Biochemist: The target is a bacterial 2-iminobutanoate/2-iminopropanoate deaminase: MREIRRTEISDEWAHSGIVEAGDYVFISYCMGNEGQSIENQIHGAFDVLSERLETVGLTLASVVKMDCLFKDIADLSYLGEIIKKRFGGNYPSRKAFETKFVREGIRFQVDAIAFRG

The starting nanobody, numbered sequentially along its chain, is: QVQLQESGGGLVQAGGSLRLSCTTSGFKFSVYQMSWFRQAPGEEREFVGEITGSDGSTRYADSVKGRFTISRDNAKNTFYLQMNSLKTEDTAVYYCARPFPFGFGDSESDYGPWGQGTQVTVSS

The two are predicted to dock like this:
Amino acid sequence: MREIRRTEISDEWAHSGIVEAGDYVFISYCMGNEGQSIENQIHGAFDVLSERLETVGLTLASVVKMDCLFKDIADLSYLGEIIKKRFGGNYPSRKAFETKFVREGIRFQVDAIAFRG
Amino acid sequence: QVQLQESGGGLVQAGGSLRLSCTTSGFKFSVYQMSWFRQAPGEEREFVGEITGSDGSTRYADSVKGRFTISRDNAKNTFYLQMNSLKTEDTAVYYCARPFPFGFGDSESDYGPWGQGTQVTVSS
């Protein structure tokens, strides 16, 4: 029977960091290199995403959708080159938008949907 | 596989000092903040302090501020808890932990995986 598997569960904040639902995997709150440059934070977030995908047997190539969150939307200009380097020619569907983060030192965060297929 | 291992616990007299280590493997240690927790008998785990991966900024619980210092060595995938001016109420099992990426709070539910813990006993 195909089940929903939830890991990285926070009862206090009422969420799961990783949800596996059939062929799809949902990963939230990828961020890293807090306090560093925007370029390093984008790479850090993708490093965290890649490591968490590995726990479920997937890679960045498995990502089909991502939301890219910025403290300052002007930083969007750094994203394209990094995506080209990290994803090659198989780009995920994505959008980008500006938001405030809980942690002051974070300038970039990504959420992703991956596909096993 | 992500692994965390605490060491350096023991018996120490009040007013003394002790240094704990947490050795990690299986993840890119340098990109993560890292935290220390402790658990006294019959109580829940409580936050002790954290250190960021990049600039080494630290934050501490009020009960230990000024007495405990966290540091890290990214080349060794290791971070440390230096405990000075120890009190009998510091007696606990001390755990290192990596936050979930959404780990915004000081609650143990915001962290995982955990180390096995190391006992610190402070005698009067």

Structural biologist: Nothing here is measured in a lab; both the structures and the effects of mutations are computed predictions.

Biochemist: What does aspartate in place of the nanobody's Lys28, in CDR1, do?

Structural biologist: Lys28 forms a salt bridge with target Asp47 and a backbone hydrogen bond with Glu51. The candidate is expected to be a weaker binder and is dropped. It has no reliable pose, but aspartate probably repels those two acids.

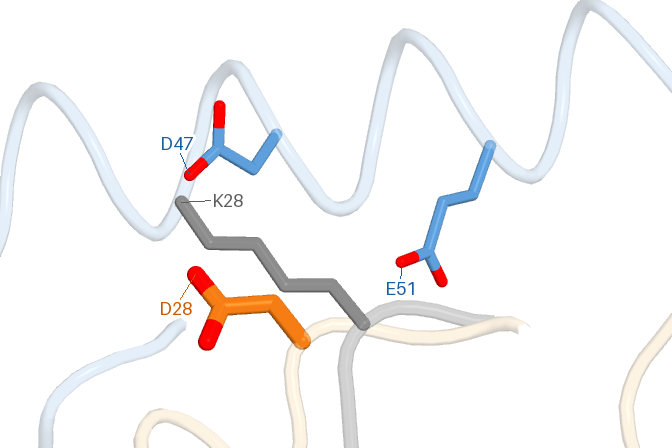
Aspartate (orange) in place of Lys28 (gray), with target Asp47 and Glu51 (blue). Each close-up shows one of several predicted models, with close polar atoms joined by dashes; the text counts only contacts that most of the models share.

Biochemist: And phenylalanine in place of Tyr32 in CDR1, with leucine in place of Phe100 in CDR3?

Structural biologist: Tyr32 rests against target Val48 and hydrogen-bonds to Glu51, while Phe100 meets target Glu8. The calculation disfavors the pair and leaves its placement uncertain. Losing the tyrosine hydroxyl may matter, though either mutation could be responsible.

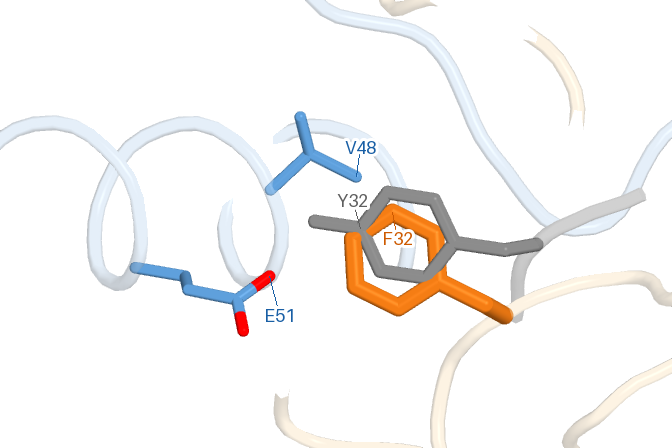
Phenylalanine in place of Tyr32, with target Val48 and Glu51.

Biochemist: What about asparagine in place of Val31, histidine in place of Ser54 and tyrosine in place of Phe102, one per CDR?

Structural biologist: Val31 contacts target Asn33, Ser54 grazes Gln36, and Phe102 nestles among target Glu8, Ser10, His15, Gly17 and Tyr29. A weaker binder is expected, with no dependable pose. Perhaps the snug site around Phe102 lacks room for a hydroxyl, but that mutation isn't isolated.

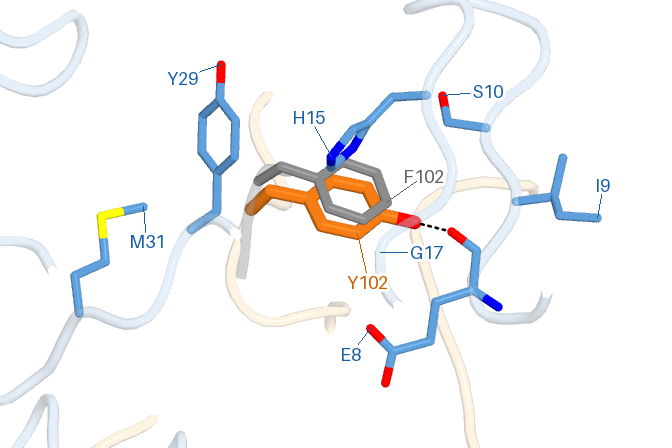
Tyrosine in place of Phe102, with target Glu8, Ser10, His15, Gly17 and Tyr29.

Biochemist: Suppose we have lysine in place of Tyr32 and, in CDR3, arginine in place of Asp110?

Structural biologist: Tyr32 engages target Val48 and Glu51; Asp110 hydrogen-bonds to target Ser10 and Trp13, near the like-charged Glu12. This candidate is disfavored by the calculation. Its contacts are unclear, but adding positive charges near acids may not repay disturbing those hydrogen bonds.

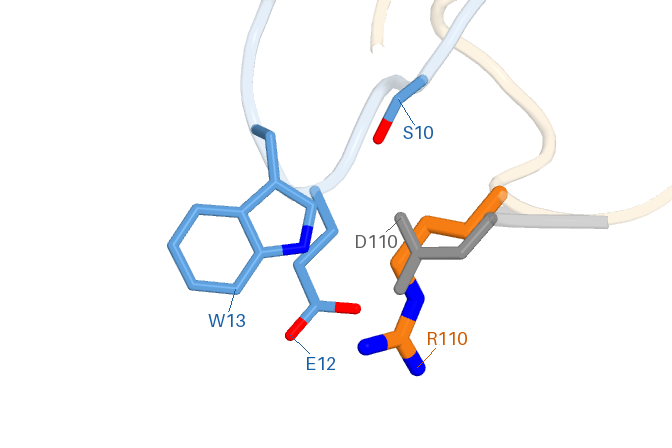
Arginine in place of Asp110, overlaid on the current lead's pose, with target Ser10, Glu12 and Trp13.

Biochemist: Within CDR1, how about aspartate in place of Phe27, alanine in place of Val31 and isoleucine in place of Tyr32?

Structural biologist: Phe27 brushes target Glu51, Val31 meets Asn33, and Tyr32 spans Val48 and Glu51. The result is expected to be a weaker binder and cannot be placed reliably. Smaller side chains and another acid near Glu51 could both contribute.

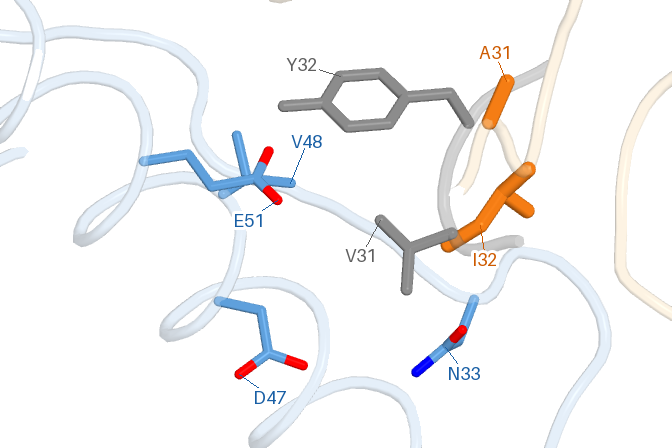
Isoleucine in place of Tyr32 and alanine in place of Val31, overlaid on the current lead's pose, with target Asn33, Val48 and Glu51.

Biochemist: And tryptophan in place of Phe27, with glutamate in place of Asp110?

Structural biologist: Phe27 only skims target Glu51, whereas Asp110 bonds to Ser10 and Trp13. The calculation disfavors these mutations, conservative as they are, and settles on no pose. Extra bulk or a longer reach might spoil the fit.

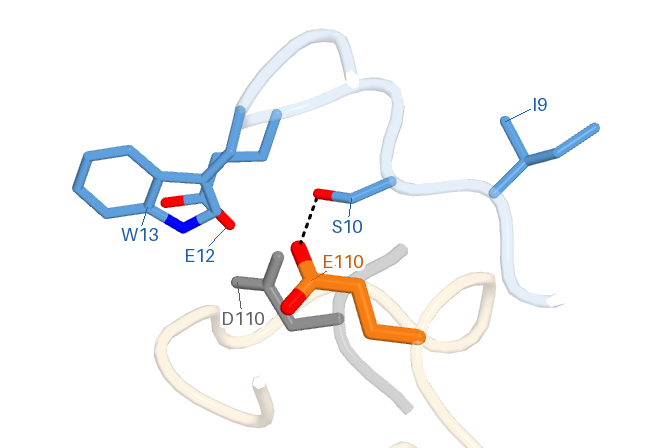
Glutamate in place of Asp110, with target Ser10, Glu12 and Trp13.

Biochemist: What comes of arginine in place of Lys28 and lysine in place of Phe100?

Structural biologist: Lys28 pairs with target Asp47, and Phe100 lies against Glu8. This is expected to be a weaker binder, so the starting nanobody remains the current lead. No trustworthy pose explains why, but complementary charge alone seems insufficient.

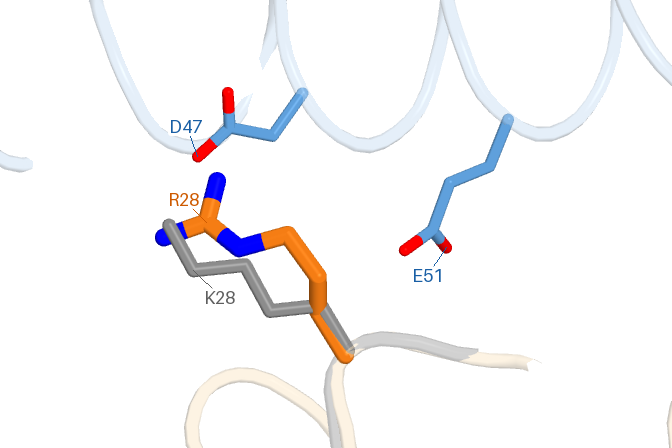
Arginine in place of Lys28, overlaid on the current lead's pose, with target Asp47 and Glu51.

Biochemist: In CDR3, what about tyrosine in place of Pro101 and histidine in place of Ser107?

Structural biologist: Pro101 sits against target Tyr29 and Arg52, and Ser107 hydrogen-bonds to Glu12. Favored by the calculation, this candidate becomes the current lead. Tyr101 lightly touches target Tyr29, Met31 and Arg52, and His107 leans on Glu12. Meanwhile, nanobody Gln33 loses its hydrogen bond to target Arg103, and Phe104 its packing against Tyr29. These contacts don't readily explain the gain.

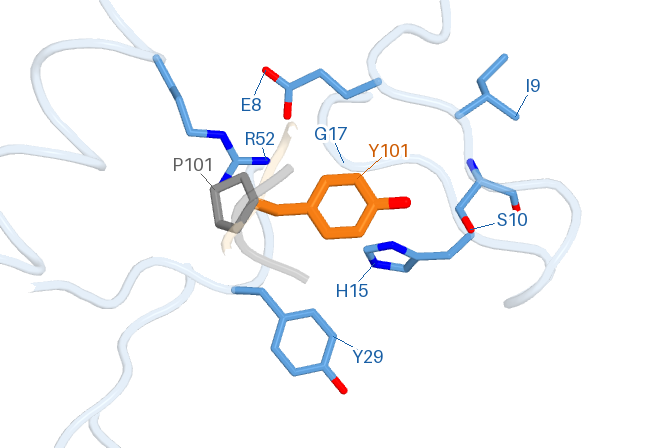
Tyrosine in place of Pro101, with target Glu8, Tyr29 and Arg52.

Biochemist: How about arginine in place of Phe27, histidine in place of Thr52 and isoleucine in place of Gly105?

Structural biologist: Phe27 grazes target Glu51, Thr52 in CDR2 contacts Glu34, and Gly105 in CDR3 has no steady partner. A much weaker binder is expected, with no clear pose. Histidine might crowd the interface, or isoleucine might restrict a bend that glycine allows.

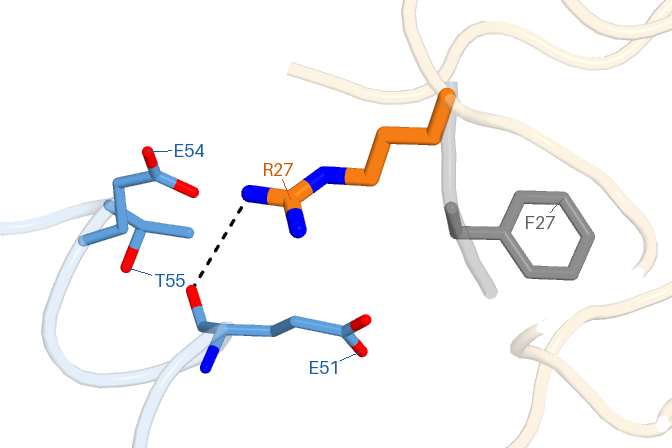
Arginine in place of Phe27, with target Glu51, Glu54 and Thr55.

Biochemist: And glutamine in place of Ser30, lysine in place of Tyr32 and arginine in place of Asp106?

Structural biologist: Ser30 in CDR1 brushes target Asn33, Tyr32 holds Val48 and Glu51, and Asp106 in CDR3 makes no consistent contact. The calculation strongly disfavors this combination and cannot place it with confidence. Losing the tyrosine is one plausible cause among the three.

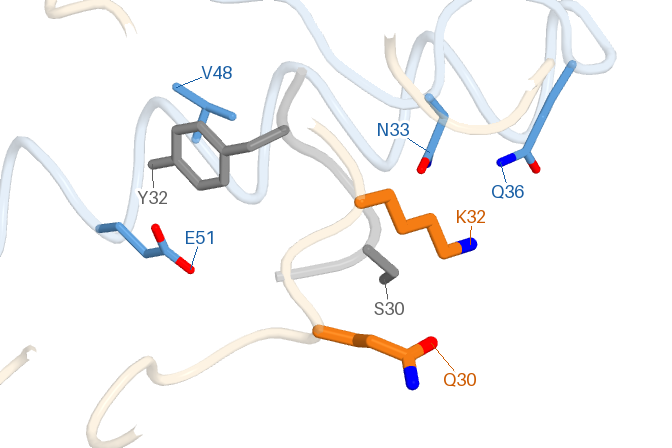
Lysine in place of Tyr32 and glutamine in place of Ser30, overlaid on the current lead's pose, with target Asn33, Gln36, Val48 and Glu51.

Biochemist: What does asparagine in place of Gln33, in CDR1, do?

Structural biologist: In the current lead, Gln33 hardly reaches target Arg103. The candidate is expected to be a stronger binder, and the mutation is kept. The nanobody's new Asn33 hydrogen-bonds to target Glu34, suggesting that the shorter amide is better positioned for a different partner.

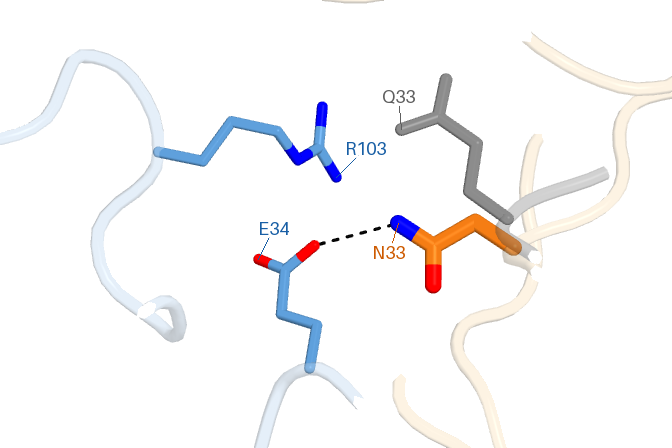
Asparagine in place of Gln33, with target Glu34 and Arg103.

Biochemist: And serine in place of Tyr32?

Structural biologist: Tyr32 still covers target Val48 and bonds to Glu51. This single mutation is heavily disfavored by the calculation, and no reliable pose emerges. Serine keeps a hydroxyl but probably lacks both the reach to Glu51 and the surface to cover Val48.

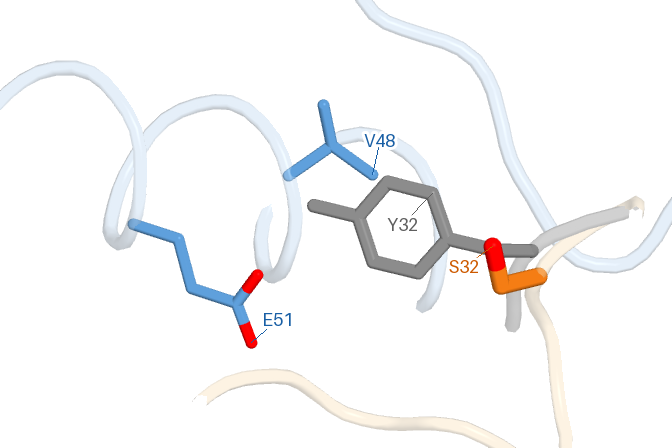
Serine in place of Tyr32, overlaid on the current lead's pose, with target Val48 and Glu51.

Biochemist: What about lysine in place of Ser109, in CDR3?

Structural biologist: Ser109 sits against target Glu12 and hydrogen-bonds to it. The candidate is expected to be a weaker binder, so the current lead stands. Lys109 only grazes Glu12, and nanobody Phe102 loses its packing against target Ser10. In this setting, opposite charge apparently fails to replace a close hydrogen bond.

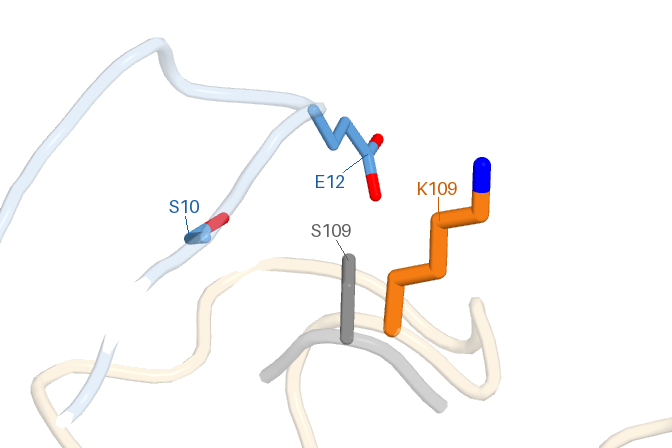
Lysine in place of Ser109, with target Ser10 and Glu12.

Biochemist: Suppose lysine in place of Ser109 comes with asparagine in place of Ser57 and isoleucine in place of Phe100?

Structural biologist: Ser109 bonds to target Glu12, Ser57 in CDR2 has no steady contact, and Phe100 rests on target Glu8. The calculation favors the trio, making it the current lead. Lys109 now lies along target Glu12 and Trp13, with a backbone hydrogen bond to Trp13. Ile100 brushes Trp13, and Asn57 finds no steady partner.

Nanobody Tyr101 trades target Met31 for packing against Glu8 and Arg52, and Phe104 regains Tyr29, although His107 loses its packing with Glu12 and Asp110 its bond to Trp13. Since lysine alone is disfavored, its effect seems to depend on its companions; perhaps the smaller Ile100 lets CDR3 resettle.

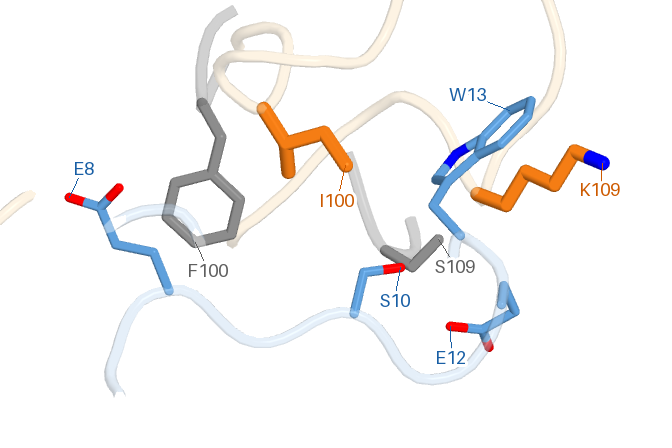
Lysine in place of Ser109 and isoleucine in place of Phe100, with target Glu8, Ser10, Glu12 and Trp13.

Biochemist: And tryptophan in place of Tyr101, with leucine in place of Lys109?

Structural biologist: Tyr101 contacts target Glu8, Val48 and Arg52, while Lys109 engages Glu12 and Trp13. This candidate is expected to be a far weaker binder and is set aside. Trp101 meets target Glu8, Gly17 and Tyr29, and Leu109 keeps only Glu12. Nanobody Phe104 exchanges target Tyr29 and Met31 for Trp13, to which Asp110 bonds again. The larger ring may displace Phe104, though losing the lysine could also matter.

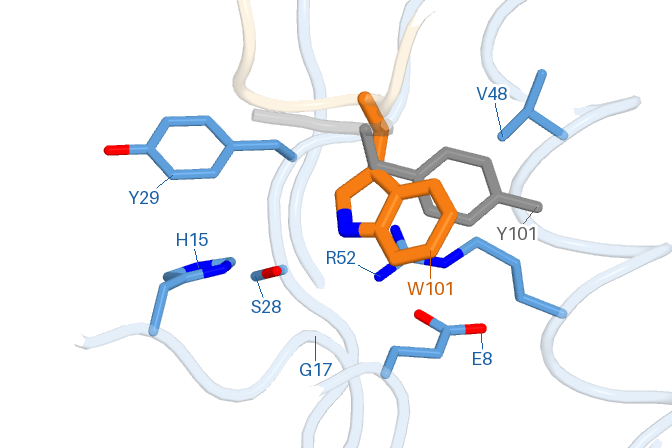
Tryptophan in place of Tyr101, with target Glu8, Gly17, Tyr29, Val48 and Arg52.

Biochemist: Which candidate is best overall?

Structural biologist: The one carrying Asn33, Asn57, Ile100, Tyr101, His107 and Lys109. It has a confidently predicted interface and is expected to be a much stronger binder than the starting nanobody: QVQLQESGGGLVQAGGSLRLSCTTSGFKFSVYNMSWFRQAPGEEREFVGEITGSDGNTRYADSVKGRFTISRDNAKNTFYLQMNSLKTEDTAVYYCARPIYFGFGDHEKDYGPWGQGTQVTVSS

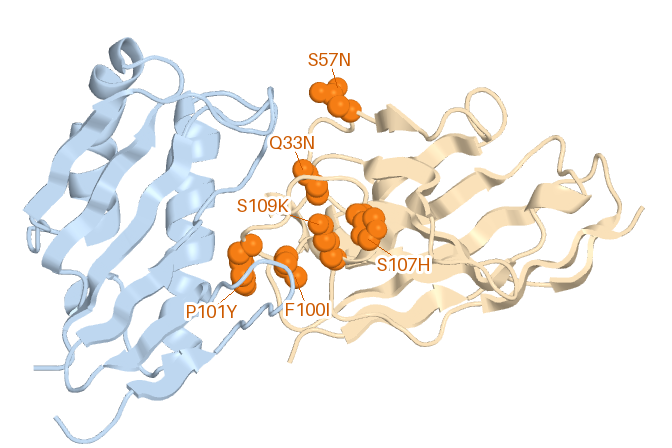
The whole final complex, with the target pale blue, the nanobody pale orange and side chains differing from the start as orange spheres.

Biochemist: So what does this target want from a binder?

Structural biologist: In CDR1, the predictions favor lysine at 28 beside target Asp47, tyrosine at 32 reaching Val48 and Glu51, and a short amide at 33 for Glu34. Single mutations support each. Nanobody Val31 also contacts target Asn33, while in CDR2, Glu50 pairs with target Arg103 and Ser54 bonds to Gln36.

In CDR3, they favor aromatic rings: Tyr101 against target Glu8, Val48 and Arg52; Phe102 against Ser10, Trp13, His15 and Tyr29; and Phe104 against Tyr29, Met31, Val102 and Arg103. That evidence comes from contacts and combined mutations. Lys109, beside target Glu12 and Trp13, is favored only in the company of Ile100 and Asn57.

The predictions argue against an acid at 28, replacing Tyr32 and, less certainly, enlarging Tyr101 or Phe102 or replacing Asp110. Although this surface is rich in acids, they also discourage adding positive charge without regard to fit.